# A minibinder against a phage tail terminator

A helical tyrosine, offering both an aromatic ring and a hydroxyl, marked the site on this target, a phage tail terminator family protein from Apilactobacillus. Hydrophobic and charged side chains completed the surface.

Target sequence: MFIKLILDELYRVFGANITIYRENVKEGFEEPSFFVPSPTLMSKSELGNKYKTNYSYQIIYFPHADHINDDIEDASMLFNYGFLNLGNYTVHNKNMTQSDNALVFTFDLYGLVIPKEDDIKMESLQDRS

Starting binder, 63 residues: DPLSAIAERILEILAQQGLDPDDAREIAEQILDIYLRRYGIDGSADDFVIEIEPDRVVIRPRD

A model of the two together, with the target as the first chain:
């Protein structure tokens, strides 16, 4: 569910014809493309029969090979003005760095409420591709 | 229509920023340049007229 919000925002901001990978690819990623790995759990606390969770997300953009720096600059501006909200969640701590001719965009989502009974099942279903 | 899709996206971005009209126009022109490149449309923001209203954005070729 949460990963779907991120993918939907990527399509809205960058267009419907983008290539998005959820898993590493042995042959390498197309250029241009996005890679969205599994998020990092920052904290989990109890809220009755539920968990309140905070996650750190990462999106890696592999630019068009013929104009790497210009493409990264353009993508940076789109990430800066986009990704303000994902559904009802506010995007926090947006950060962008260039590494090895790729743009690494990170952000945090706070207060994701998960039922204790379904915690592991929900994350596993999101990771299946 | 790609210009119409771009105009809708610019409107959404500007609505979330709360900018005065002069800053909104500068941002709109920067974002238009980016989307022209992404959609493969020849030219730059200077080749278009951007009309910014509270509830709509319209982009058309400058003639």
């Amino acid at each position: 569910m949460f990963i779907k919000l991120i993918l939907d925002e990527l399509y809205r901001v960058f267009g419907a014809n983008i290539t998005i990978y959820r898993e590493n690819v042995k042959e390498g990623f197309e250029e241009p493309s996005f890679f969205v790995p599994s998020p990092t759990l920052m904290s989990k606390s109890e809220l009755g029969n539920k968990y309140k969770t905070n996650y750190s997300y990462q999106i890696i953009y592999f630019p068009h090979a013929d104009h790497i720096n210009d493409d990264i600059e353009d993508a940076s501006m789109l990430f800066n003005y986009g990704f303000l909200n994902l559904g009802n969640y506010t995007v926090h701590n947006k950060n962008m760095t260039q590494s090895d001719n790729a743009l690494v965009f990170t952000f945090d989502l706070y207060g994701l409420v998960i039922p204790k009974e379904d915690d592991i099942k929900m994350e596993s279903l999101q990771d299946r591709s | 229509d790609p210009l119409s899709a771009i105009a809708e996206r610019i409107l959404e971005i500007l609505a979330q920023q709360g900018l005065d009209p002069d800053d909104a126009r500068e941002i709109a022109e920067q974002i238009l340049d980016i989307y022209l490149r992404r959609y493969g449309i020849d030219g730059s923001a200077d080749d278009f007229v951007i009309e910014i209203e509270p509830d709509r954005v319209v982009i058309r070729p400058r003639d």

Two binder helices met that tyrosine, Tyr81, and its surroundings. Every structure and binding outcome here came from prediction, not measurement. Each design was made from, and compared with, the best so far, called the incumbent. Substitutions always refer to the binder.

## 1. Positions 16 and 34

Changing glutamine 16 to isoleucine and isoleucine 34 to lysine left the incumbent much the better predicted binder. Gln16 had touched target Leu84, and Ile34 target Asp74, Met77 and Leu78. The variant could not be placed reliably; a charge in that largely hydrophobic patch was one plausible cause.

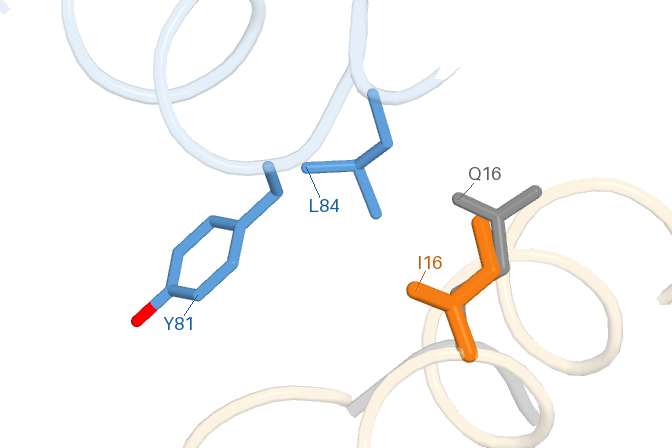
Glutamine 16 to isoleucine, overlaid on the earlier pose near Tyr81 and Leu84, with the old side chain gray, the new orange and target residues blue. Each close-up shows one of several predicted models, with close polar atoms joined by dashes; the description keeps to bonds found in a majority of the models.

## 2. Positions 9, 27 and 37

Arginine 9 to tryptophan, isoleucine 27 to valine and arginine 37 to proline yielded a far looser predicted grip. No dependable pose emerged. The arginines had formed salt bridges with target Glu9 and Asp74, respectively, and proline may also have distorted the second helix.

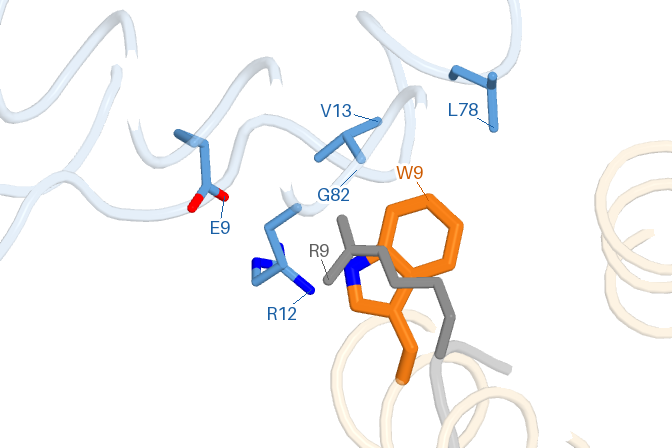
Arginine 9 to tryptophan, with target Glu9, Arg12 and Val13.

## 3. Position 27

Under isoleucine 27 to valine alone, the modelled interface became stronger, and this design became the incumbent. Both side chains rested against target Tyr81, so the contacts did not explain the gain.

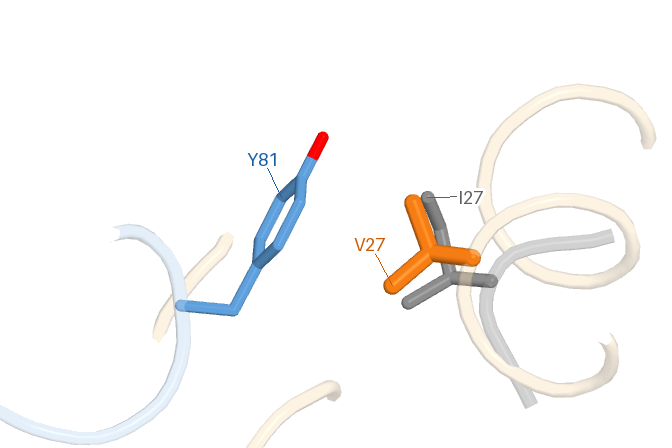
Isoleucine 27 to valine, beside target Tyr81.

## 4. Positions 9, 12 and 30

Arginine 9 to glutamine, glutamate 12 to serine and glutamine 30 to glutamate tightened predicted binding, and all were kept. In the incumbent, binder Arg9 lay near target Arg12, a repulsion that glutamine presumably relieved. Ser12 replaced a salt bridge to that target arginine with hydrogen bonds and packing, while Glu30 kept touching target Met77 and added packing and a hydrogen bond to Tyr81.

Elsewhere, binder Gln16 left target Leu84 to hydrogen-bond with Arg12, and packing against Tyr81 passed from binder Ile13 and Gln17 to Ile31. No single substitution could be credited.

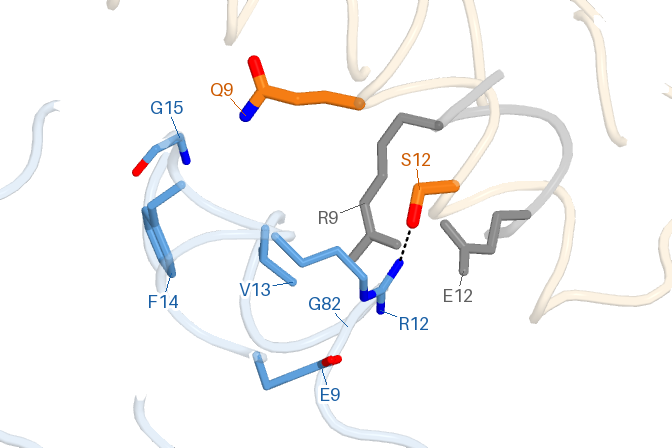
Arginine 9 to glutamine and glutamate 12 to serine, with target Glu9, Arg12 and Val13.

## 5. Positions 7, 16 and 35

After alanine 7 to glycine, glutamine 16 to glutamate and tyrosine 35 to phenylalanine, the incumbent remained the better predicted binder. Glu16 gained a salt bridge to target Arg12 but approached the like-charged Glu9. Phe35 lay against target Phe14 and Leu78, lacking tyrosine's hydrogen bond to the Val13 backbone. Position 7 made no lasting contact, though glycine may have loosened its helix.

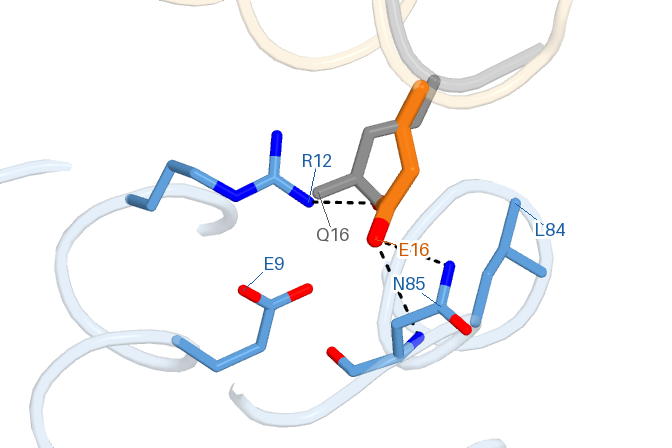
Glutamine 16 to glutamate, among target Glu9, Arg12, Leu84 and Asn85.

## 6. Positions 9 and 17

Glutamine 9 to glutamate and glutamine 17 to glutamate gave a much weaker computed grip, with no trustworthy pose. Gln9 had grazed target residues Arg12 to Gly15, and Gln17 had hydrogen-bonded to the Tyr81 backbone. If Gln17 was the donor, a carboxylate could not replace it.

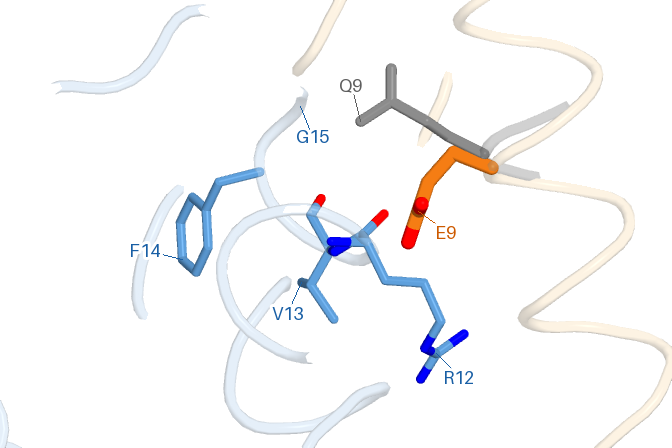
Glutamine 9 to glutamate, overlaid on the earlier pose beside target Arg12 to Gly15.

## 7. Positions 12, 16 and 30

Under serine 12 to alanine, glutamine 16 to alanine and glutamate 30 to serine, the predicted interface weakened. The alanines gave up hydrogen bonds to target Arg12, and Ser30 lost Tyr81 and scarcely reached Met77. New contacts, including binder Ile13 against target Tyr81 and Gly82, apparently did not compensate.

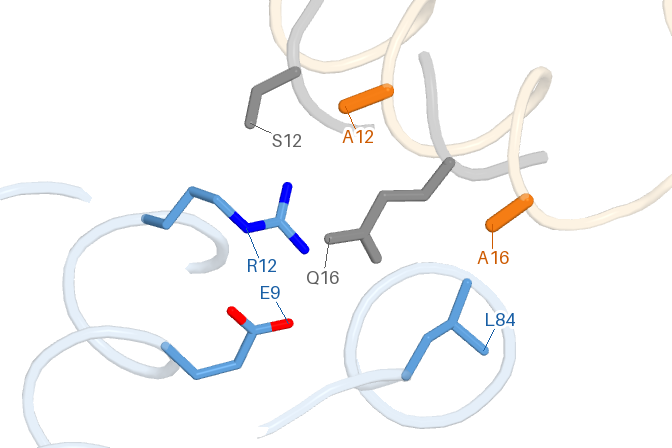
Glutamine 16 and serine 12 to alanine, with target Glu9, Arg12 and Leu84.

## 8. Position 17

Glutamine 17 to glutamate alone made predicted binding far weaker. The side chain lost its hydrogen bond to the target's Tyr81 backbone and settled against Leu84. Since the two residues are nearly identical in shape, this suggested a need for a neutral hydrogen-bond donor.

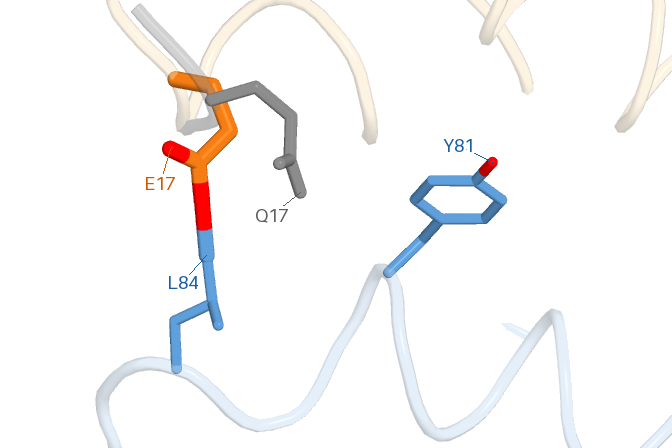
Glutamine 17 to glutamate, with target Tyr81 and Leu84.

## 9. Position 37

Changing arginine 37 to glutamate left the incumbent far ahead in predicted binding. The variant found no reliable placement, probably because the salt bridge to target Asp74 gave way to repulsion between acids.

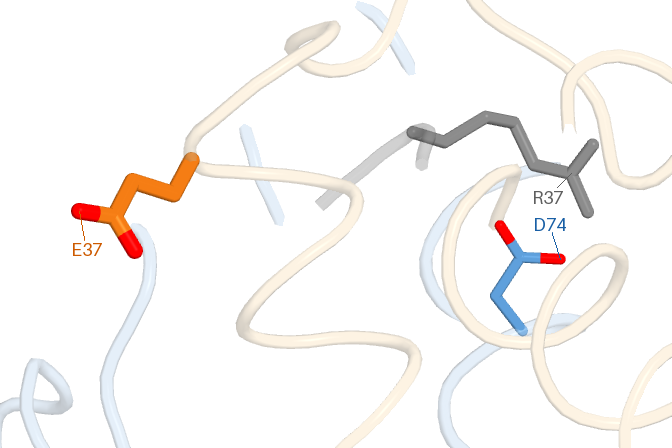
Arginine 37 to glutamate, overlaid on the earlier pose beside target Asp74.

## 10. Position 30

Glutamate 30 to tryptophan yielded a binder expected to grip less firmly. The indole touched target Met77 but lost glutamate's packing and hydrogen bond with Tyr81, although binder Ile13 regained that tyrosine. Bulk seemed a poor exchange for a polar partner.

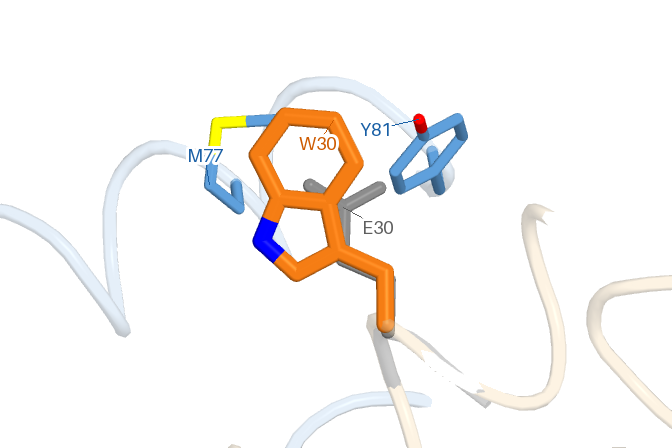
Glutamate 30 to tryptophan, with target Met77 and Tyr81.

## 11. Positions 9 and 39

With glutamine 9 to lysine and tyrosine 39 to histidine, the modelled interface became much weaker. Lys9 only brushed target Arg12 and Gly15, and neither residue at 39 held a contact. Repulsion from Arg12 was possible, but the contacts hardly explained so large a loss.

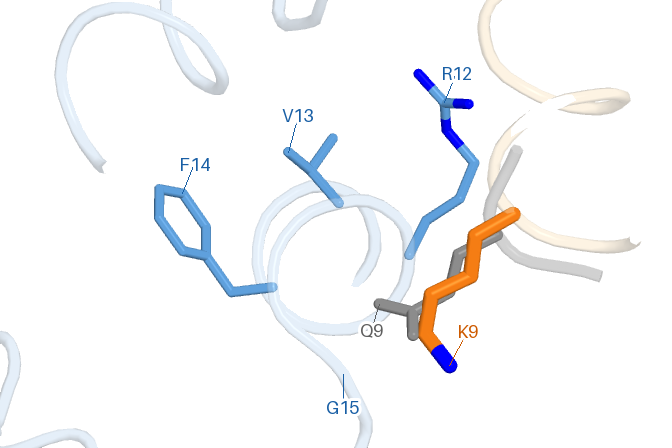
Glutamine 9 to lysine, beside target Arg12 to Gly15.

## 12. Positions 12, 31 and 38

Serine 12 to threonine, isoleucine 31 to leucine and arginine 38 to leucine weakened predicted binding. Thr12 touched target Arg12 without serine's hydrogen bonds, and Leu38 forfeited a salt bridge to target Asp71. Position 31 stayed against Tyr81, making the polar losses the likelier cause.

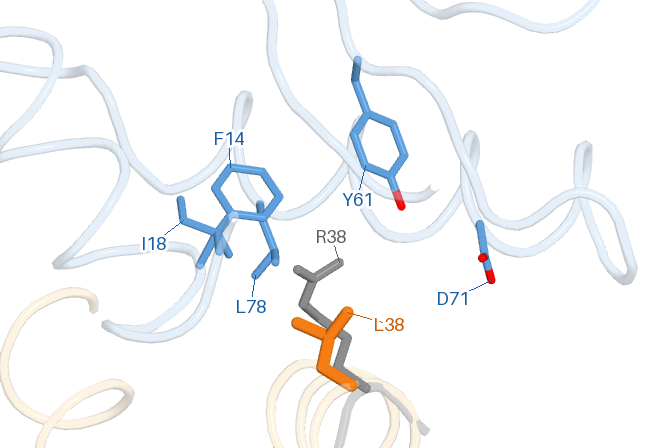
Arginine 38 to leucine, with target Phe14, Asp71 and Leu78.

## 13. Position 31

Isoleucine 31 to proline left the incumbent by far the better predicted binder. Proline still met target Tyr81, but binder Gln17 and Val27 lost their hold on that residue. Lacking a backbone amide hydrogen, proline probably disturbed the helix and its surroundings.

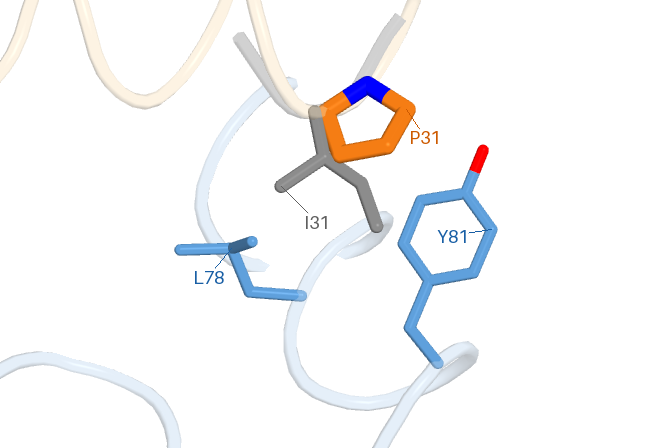
Isoleucine 31 to proline, with target Leu78 and Tyr81.

## 14. Positions 12, 27 and 34

Serine 12 to tyrosine, valine 27 to isoleucine and isoleucine 34 to glycine produced a far feebler computed grip. Tyr12 hydrogen-bonded to target Glu9, but positions 12 and 16 lost their hydrogen bonds to Arg12. Ile27, still against Tyr81, reversed an earlier gain. Gly34 abandoned target Met77 and Leu78, probably leaving a gap.

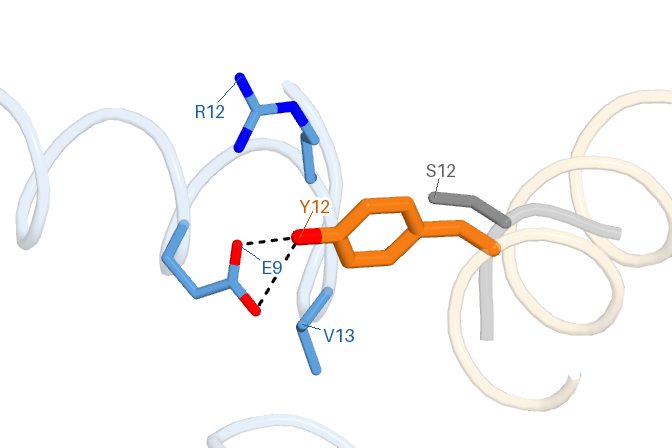
Serine 12 to tyrosine, with target Glu9, Arg12 and Val13.

## 15. Positions 17, 27 and 34

Under glutamine 17 to isoleucine, valine 27 to aspartate and isoleucine 34 to tyrosine, the predicted interface weakened greatly, and its geometry became uncertain. Isoleucine could not supply glutamine's hydrogen bond to target Tyr81, aspartate put charge where valine had met that tyrosine, and Tyr34 may have crowded target Met77 and Leu78.

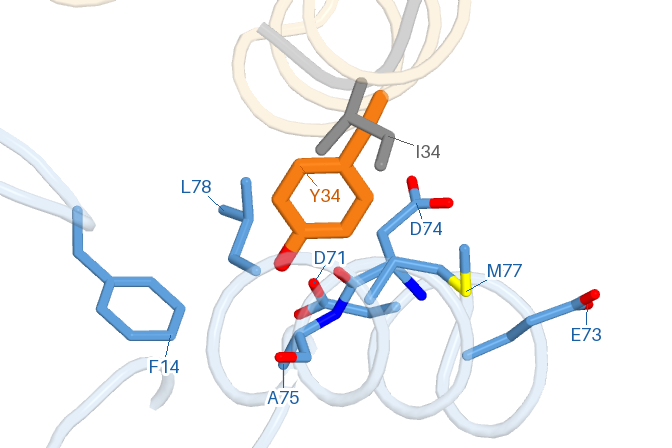
Isoleucine 34 to tyrosine, overlaid on the earlier pose near target Asp74, Met77 and Leu78.

## 16. Positions 31 and 41

Isoleucine 31 to leucine and isoleucine 41 to valine made predicted binding tighter, and both were carried forward. Leu31 lay against target Tyr81 as isoleucine had, while loop position 41 had no persistent contact before or after. Leucine's greater helix propensity may have helped, but neither substitution was tested alone.

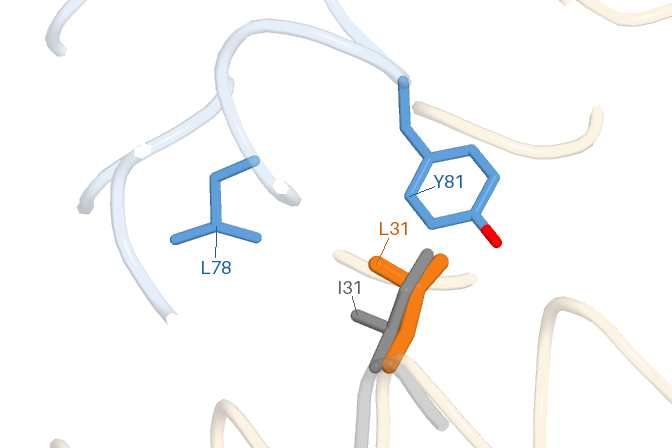
Isoleucine 31 to leucine, with target Leu78 and Tyr81.

## 17. Positions 28 and 58

With alanine 28 to glycine and valine 58 to threonine, the incumbent was roughly matched in predicted binding, and it was retained. Neither position, in the second helix and second strand respectively, engaged the target steadily in either design.

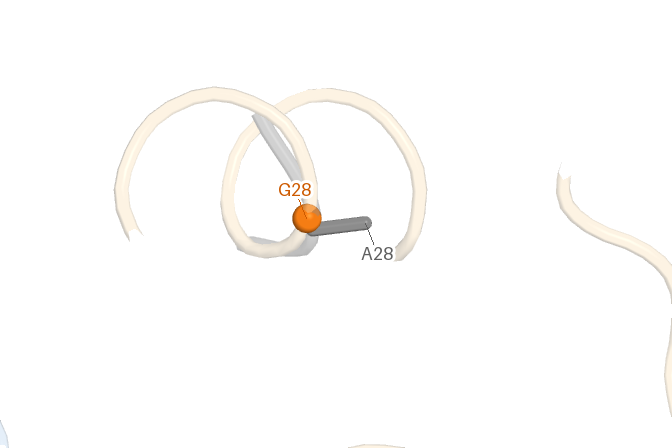
Alanine 28 to glycine, with no target residue near enough to draw.

## What the target favored

Design 16 was the best overall, with a confidently modelled interface and far better predicted binding than the start.

Final sequence: DPLSAIAEQILSILAQQGLDPDDAREVAEELLDIYLRRYGVDGSADDFVIEIEPDRVVIRPRD

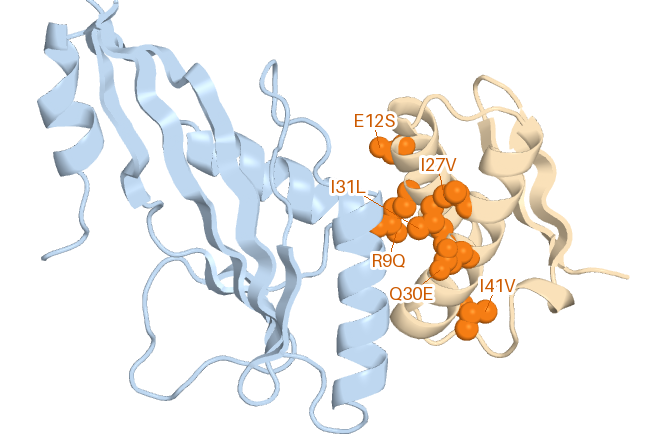
The final complex, with the target pale blue, the binder pale orange and side chains that differ from the start as orange spheres.

The predictions favored surrounding target Tyr81 with aliphatic side chains (binder Ile13, Val27 and Leu31), a neutral amide at 17 for its backbone and glutamate at 30 for its hydroxyl. Binder Ile34 covered target Met77 and Leu78, binder Tyr35 reached the target's Val13 backbone, and a positive charge at 37 paired with target Asp74. Near target Arg12, the preferred binder residues were neutral and polar: Gln9, Ser12 and Gln16.

The clearest things to avoid were glutamate at 17 or 37, proline at 31 and, less severely, tryptophan at 30. Combined substitutions also argued, less directly, against positive charge at 9, losing hydrogen bonds at 12, 16 or 35, leucine at 38, and lysine, glycine or tyrosine at 34.